# Fitting a minibinder to the strands and loops of Gobs_3998

The surface in question is a group of beta strands, rich in valine and leucine and bordered by loops that carry several arginines. It belongs to the UPF0102 protein Gobs_3998 from Actinomycetota, and the sequence here may be one domain of that protein.

Target sequence: MSTDRLRDRPDRSGPTTVGRVRTTSDLGAHGERIAAAYLTDSGLRVLDRNWRCRDGELDIVARDGDALVFCEVKTRRAVGFGHPVEAVGHVKQRRLRVLAQRWLAAHDERAPELRFDVVGVLVRVDRPALVTHLRAAFP

Starting minibinder, 69 residues: PGVDMDALKSEVAEVTQGEVDVEEFMAWIQEQGIDEDDFFNEVMENGTEDQRRQIIRTLVTQWLADRAQ

A model of the two together, with the target as the first chain:
């Protein structure tokens, strides 16, 4: 008579989805920290990071004088192929505009100018990251 | 259709007012793992003049900082 039912044993880790998802998440977080520091050193005041709503996420929201800046961060590794700055396509531009409206609705913030920036971060081996700040990347 | 590297080099020369060795800069670009054809297509084809100038000046500044070490 067998009473061995394995349902009550704690599950040991099966095969893990390796590397790519975790590496991508770590790279993105690293790049965002670099971008935030770059923007602060450039004189912008960072207001929010990784702001979420049901429609998505804004990477960085910052104040630049009379401008409220919604900044997208693009992070790449130098050992792979890719651009230091990647164009933001029309679908993403539309999404970012929706998210900016959501952020403005959730905060009592007024600015005479709204601006969408892109920060490209190229992570290099044994050298500081290359940072490219594209101000007003799209209207 | 094809990549016009002479046009890219001319834009770099114009933005830097002839103050830099454009061929050396382009070699540095390749050394960073930046694909020259993709860089040109994104910058020259899809960017405004102000955006192209911002990117070129930023990269030249970082190239010169790397050289100074």
């Amino acid at each position: 008579m067998s009473t061995d039912r394995l349902r009550d044993r704690p599950d040991r880790s099966g095969p893990t989805t390796v590397g790519r998802v975790r590496t991508t998440s770590d790279l993105g977080a690293h790049g965002e920290r670099i971008a935030a520091a770059y923007l602060t050193d450039s004189g912008l005041r960072v207001l929010d990071r990784n702001w979420r709503c049901r429609d998505g996420e804004l990477d960085i929201v910052a104040r630049d004088g009379d401008a409220l800046v919604f900044c997208e961060v693009k992070t790449r590794r130098a050992v792979g192929f890719g651009h230091p700055v990647e164009a933001v396509g029309h679908v993403k531009q539309r999404r970012l505009r929706v998210l900016a409206q959501r952020w403005l609705a959730a905060h009592d913030e007024r600015a005479p100018e709204l601006r969408f920036d892109v920060v490209g971060v190229l992570v290099r081996v044994d050298r500081p990251a290359l940072v490219t700040h594209l101000r007003a990347a799209f209207p | 259709p094809g990549v016009d590297m002479d046009a890219l080099k001319s834009e770099v020369a114009e933005v830097t007012q002839g103050e830099v060795d454009v061929e050396e800069f382009m070699a540095w670009i390749q050394e960073q793992g930046i694909d020259e054809d993709d860089f040109f297509n994104e910058v020259m084809e899809n960017g405004t003049e102000d955006q192209r100038r911002q990117i070129i000046r930023t990269l030249v500044t970082q190239w010169l900082a790397d050289r100074a070490q």

Nothing here is measured: both the structures and the outcomes come from computational prediction. Each variant is made from the baseline, the best design so far, and compared with it.

## Helix 3 and the loop before it

Problem: Might the I34->E + F39->G variant be expected to bind the target more poorly?

Solution: Yes, poorer binding is expected. The mutations remove two hydrophobic binder side chains, one in a loop and one in helix 3. Neither the starting design nor the variant is placed reliably on the target, so contacts cannot explain the difference. The start remains the baseline.

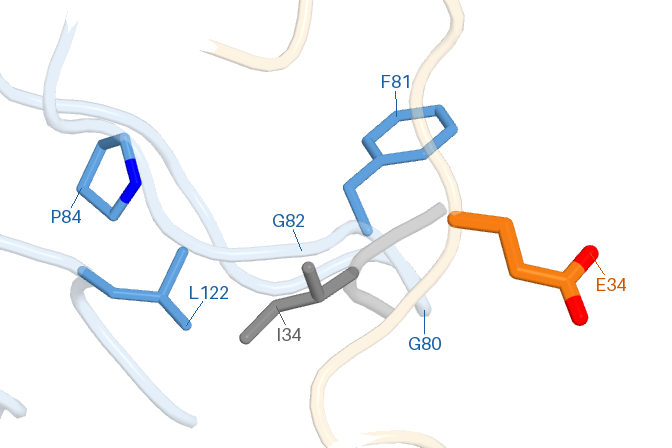
I34->E, with the old side chain gray, the new one orange, and target F81, P84 and L122 blue. Dashes in these pictures mark polar contacts in a single prediction; some don't hold up in repeat predictions, and the text doesn't count them.

Problem: What is the predicted verdict on D38->P?

Solution: Beneficial. The binder now takes a definite position, with its P38 resting against target V85. Proline often suits the beginning of a helix, and its nonpolar ring is probably a better neighbour for valine than a charged aspartate. D38->P joins the baseline.

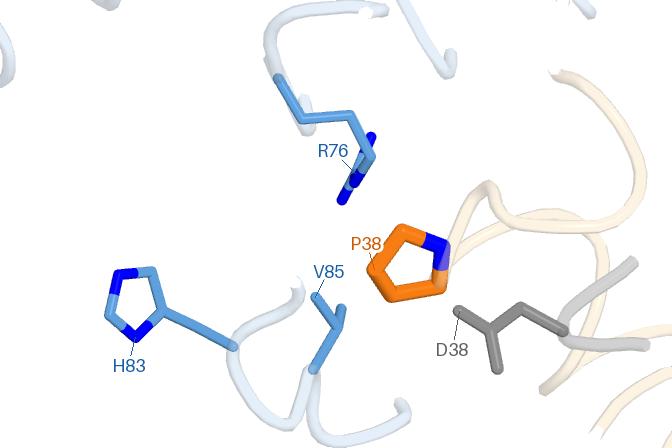
D38->P near target R76, H83 and V85, with the old binder laid onto the new pose.

Problem: In your opinion, does F39->N push the predicted affinity up or down?

Solution: Down, so F39 stays. From helix 3, its ring lies against target K74, R76, V118, G120, T132 and L134, whereas asparagine meets only target A87. Binder Q54 and L59 gain contacts with target R135 and T132, respectively, but binder E42 loses target A87. A small amide seems unable to cover the patch that the ring spans.

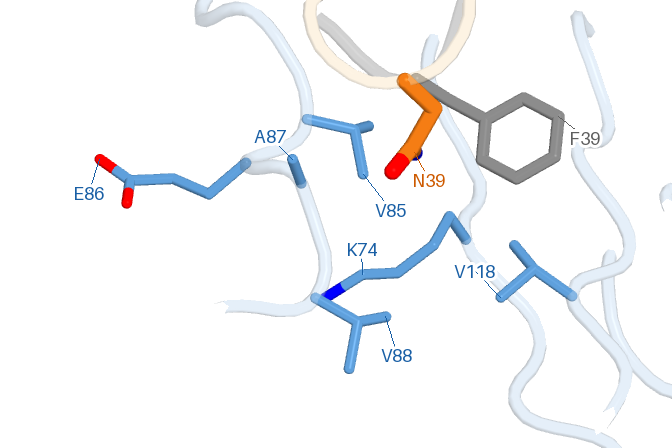
F39->N near target K74, A87 and V118, with the old binder laid onto the new pose.

## Across the binder's helices and loops

Problem: What's the computed binding outcome of F39->R + D66->G?

Solution: A large reduction, and the variant has no dependable placement. Arginine puts a charge where the ring sits against target V118 and L134, near the positive target residues K74 and R76. In helix 4, glycine removes a salt bridge to target R124 and may loosen the helix. Either could be responsible, and neither is kept.

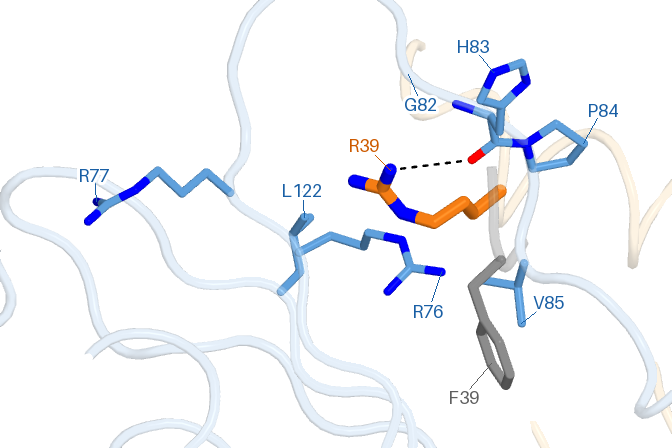
F39->R near target R76, P84, V85 and L122.

Problem: Is a gain, a loss or no change predicted from I34->F + Q51->W?

Solution: A large loss. In the baseline, loop residue I34 leans on target L130, while Q51 in helix 4 grazes target L134 and A137. With both enlarged, the binder's position becomes uncertain. Crowding is plausible, though it cannot be assigned to one site. The baseline stands.

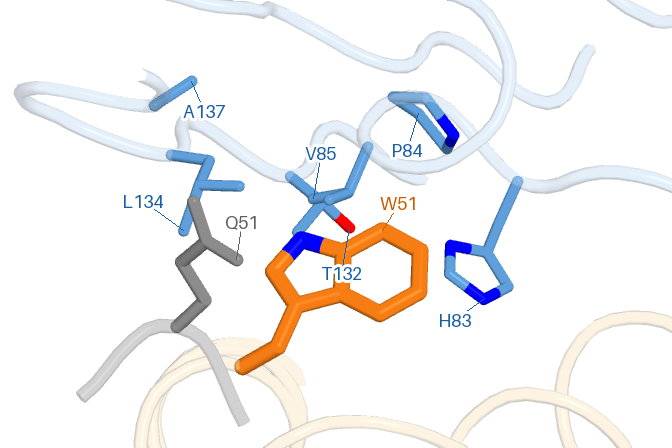
Q51->W near target V85, L134 and A137.

Problem: Might E19->Y be expected to weaken binding?

Solution: No; predicted binding is similar. Neither glutamate nor tyrosine at this binder loop position keeps a steady contact with the target, which probably explains the indifference. Binder I55 picks up target L134 without evident benefit, and E19 stays.

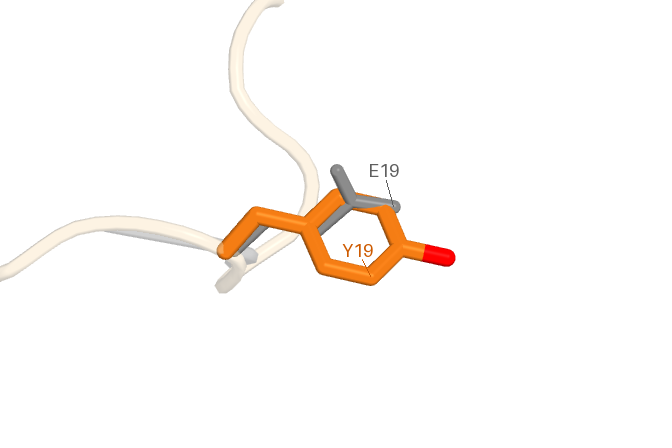
E19->Y, with no target residue close enough to be drawn.

Problem: What is the modelled verdict on P38->E?

Solution: Detrimental. The proline that touches target V85 is gone, and the binder no longer docks convincingly. Both acidic residues tried here, aspartate and glutamate, trail proline, suggesting a preference for its nonpolar ring, its rigidity or both. Binder P38 stays.

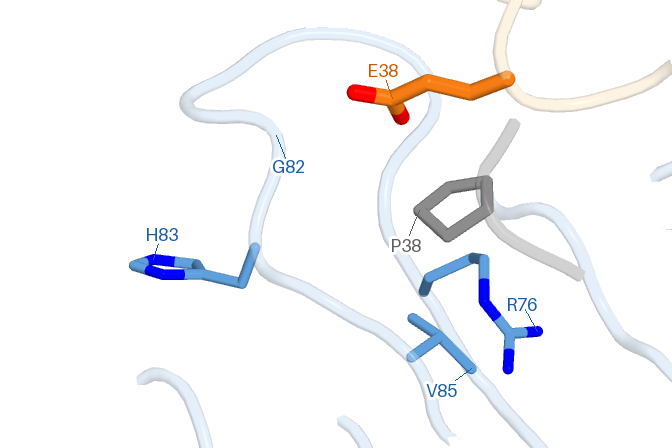
P38->E near target R76, H83 and V85, with the variant laid onto the earlier design's pose.

Problem: Would you say E42->Y + L59->E moves the computed affinity up or down?

Solution: Far down. In the baseline, E42 in helix 3 sits against target A87, and L59 in helix 4 brushes target T132. The variant cannot be placed with confidence. Added bulk at the target's loop or a charge beside its strands could each be to blame. Both mutations are dropped.

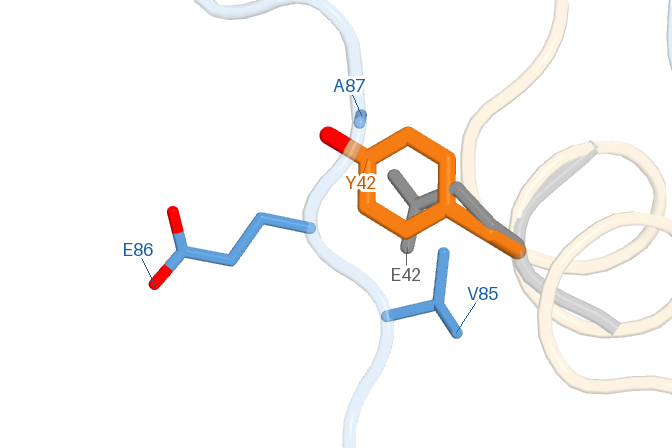
E42->Y near target V85, E86 and A87, with the variant laid onto the earlier design's pose.

Problem: What binding outcome is expected from D37->Y + D66->Y?

Solution: A reduction. Binder loop residue 37 trades its packing and salt bridge with target R76 for contact with target G120 and L122 and a hydrogen bond to the backbone of target V121. Binder residue 66 gives up its salt bridge to target R124 and finds no lasting partner. Elsewhere, binder Q62 gains target V131 and binder E42 loses target A87. The new contacts may not repay the lost charge pairs, but the mutations are not tested apart. The baseline is unchanged.

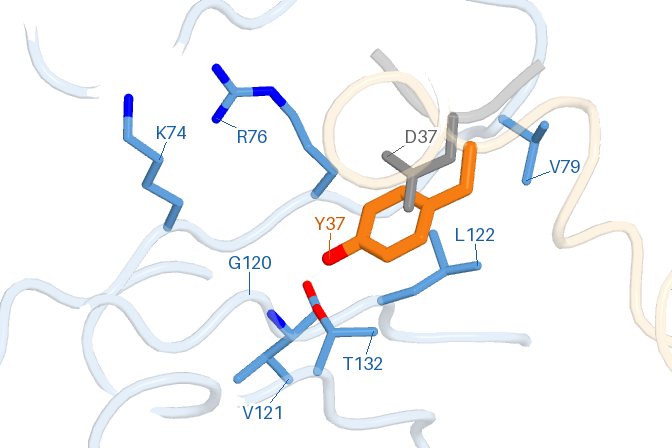
D37->Y near target R76, G120, V121 and L122.

## Helix 4 along the target's strand

Problem: Is a gain, a loss or no change expected from T58->Q?

Solution: A large gain. Binder T58 only skims target V131 and T132. Glutamine lies against target T132 and H133 and hydrogen-bonds to the backbone of H133, probably because its longer side chain carries an amide within reach. Binder I55 and L59 also settle against target L134 and T132, respectively, as though helix 4 were better seated. T58->Q is carried forward.

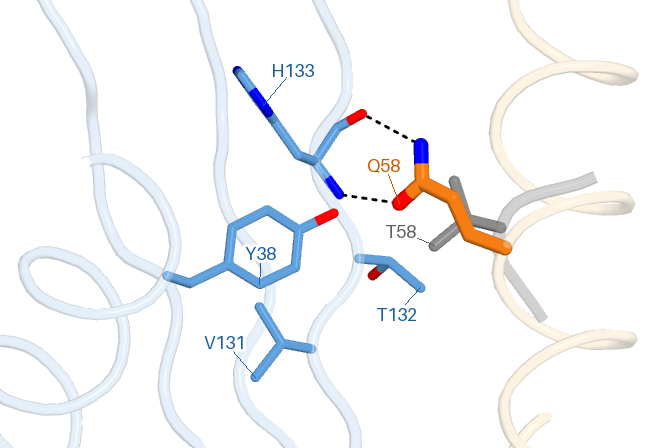
T58->Q near target Y38, V131, T132 and H133.

Problem: Might the Q54->W variant be expected to bind less well?

Solution: Yes, much poorer binding is expected. Binder Q54, one helical turn from Q58, hydrogen-bonds to the backbone of target R135. With tryptophan, no reliable complex emerges. The bulky ring probably cannot reproduce that bond and may obstruct the helix's approach. Q54 stays.

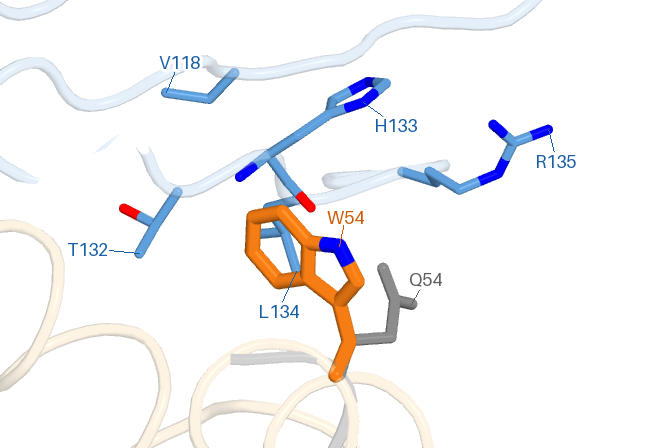
Q54->W near target V118, H133, L134 and R135, with the variant laid onto the earlier design's pose.

Problem: What is the computed verdict on Q54->W + D66->Q?

Solution: Strongly detrimental. Besides replacing the glutamine bonded to target R135, this variant neutralizes binder D66, which now forms salt bridges with target R124 and R127. Placement is again uncertain. Q54->W is already very costly alone, so the result says little about D66->Q. Neither is kept.

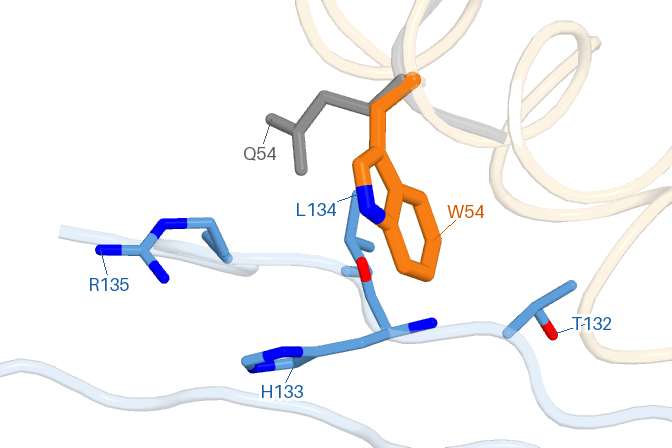
Q54->W near target T132, H133, L134 and R135, with the variant laid onto the earlier design's pose.

Problem: Do you think Q51->H + D66->Y sends the predicted affinity up or down?

Solution: Up, and both mutations enter the baseline. Binder Q51 touches target L134 and hydrogen-bonds to the backbones of target A136 and A137. Histidine keeps the L134 contact and the A136 bond, and rests against A137 instead of bonding to it. Binder Y66 loses the salt bridges to target R124 and R127 and has no steady contact.

Other contacts shift too. Binder E31 gains a backbone hydrogen bond with target R127, while binder D37 and Q54 gain packing with target L122 and R135, respectively. Binder W28 and Q32 leave target L130, and binder Q58 leaves target T132. Histidine's flat ring may suit its nonpolar neighbours, but neither mutation can take sole credit.

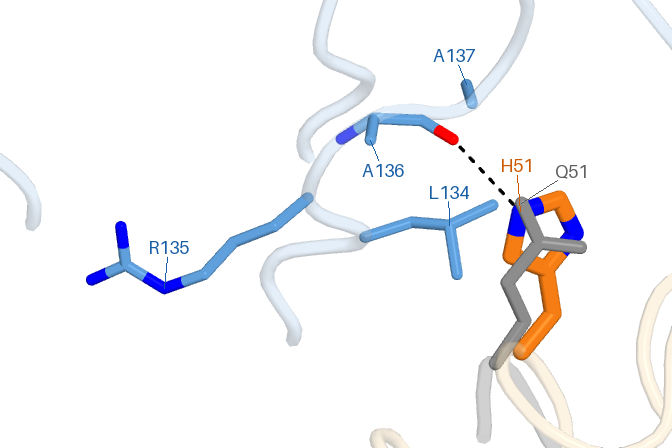
Q51->H near target L134, R135, A136 and A137.

## The contact faces of helices 3 and 4

Problem: What's the modelled binding outcome of E42->Y alone?

Solution: A large reduction. Tyrosine touches target A87, as glutamate does, and binder E31 loses its backbone hydrogen bond with target R127. These modest changes do not explain so large a drop. The result does suggest that E42->Y could account for the earlier loss when paired with L59->E. E42 stays.

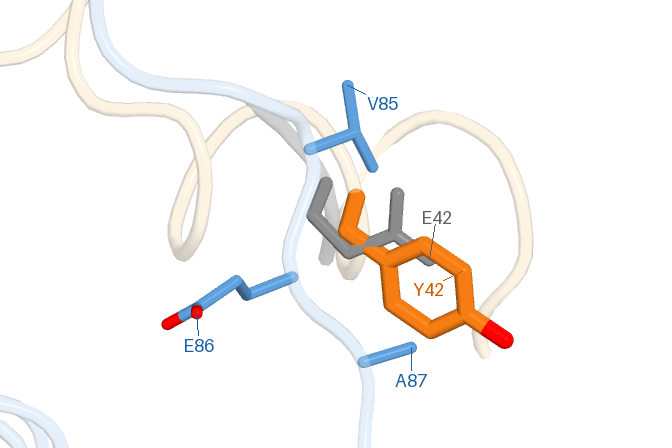
E42->Y near target V85, E86 and A87.

Problem: Gain, loss or no change in predicted binding from Q58->L?

Solution: Loss. Leucine touches target T132 but gives up glutamine's packing and backbone hydrogen bond with target H133. Binder F39 gains contact with target T132 as binder L59 loses it. Since both the shorter, polar threonine and the nonpolar leucine trail glutamine, this position appears to need reach and hydrogen bonding together. Q58 stays.

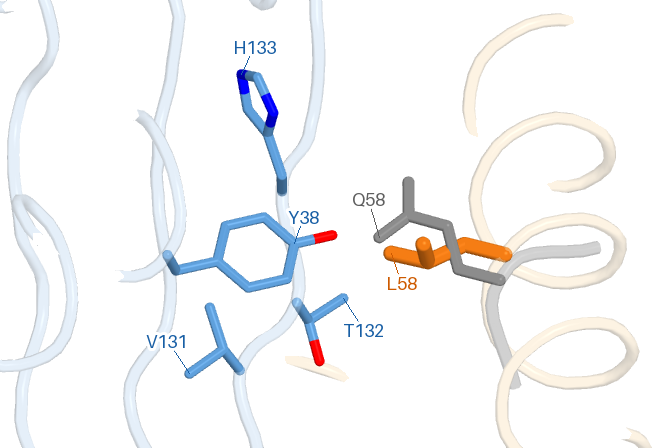
Q58->L near target Y38, V131, T132 and H133.

Problem: Might F39->Q be expected to make binding poorer?

Solution: Yes, far poorer binding is expected. In this baseline, F39 lies against target R76, V85, V118 and G120. Glutamine replaces that packing with hydrogen bonds to target R76 and T132, and binder W28 regains target L130. New polar bonds apparently cannot make up for a ring covering a largely nonpolar patch. F39 stays.

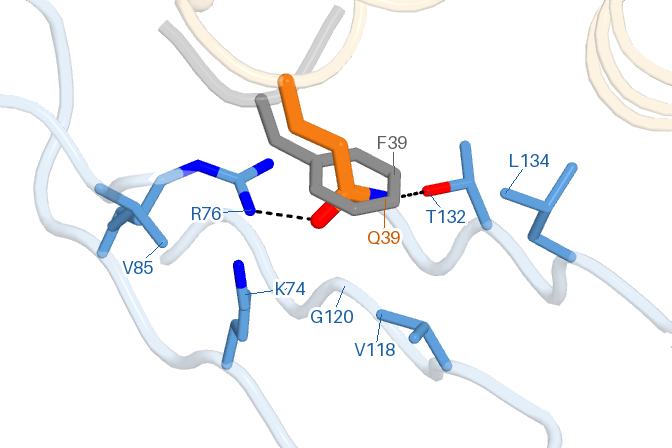
F39->Q near target R76, V85, V118, G120 and T132.

## The whole interface

The best design overall carries D38->P + Q51->H + T58->Q + D66->Y. It is predicted to bind far better than the start, and its interface is modelled with confidence.

Final sequence: PGVDMDALKSEVAEVTQGEVDVEEFMAWIQEQGIDEDPFFNEVMENGTEDHRRQIIRQLVTQWLAYRAQ

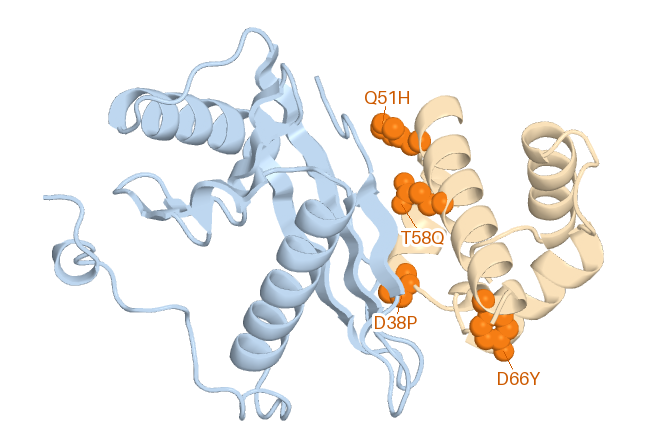
The final complex, with the target pale blue, the binder pale orange and the side chains that differ from the start as orange spheres.

On helix 3, the predictions favor nonpolar rings: proline at binder position 38, against target R76, P84 and V85, and phenylalanine at 39, over target V118 and G120. They disfavor acids at 38, amides at 39, and tyrosine in place of binder E42 beside target A87.

On helix 4, they favor side chains that hydrogen-bond to the target's backbone, especially glutamines at binder positions 54 and 58, which reach target R135 and H133. Binder H51 and Q62 extend that row to target A136 and V131. Binder I34, I55 and L59 together cover target L130, T132 and L134, and binder D37 pairs with target R76. None of these supporting positions is tested alone. Salt bridges from binder position 66 appear dispensable, at least alongside H51.

The predictions thus favor nonpolar cover for the target's nonpolar patch and long polar side chains for its accessible backbone, where tryptophan at binder position 54 and threonine or leucine at 58 are best avoided.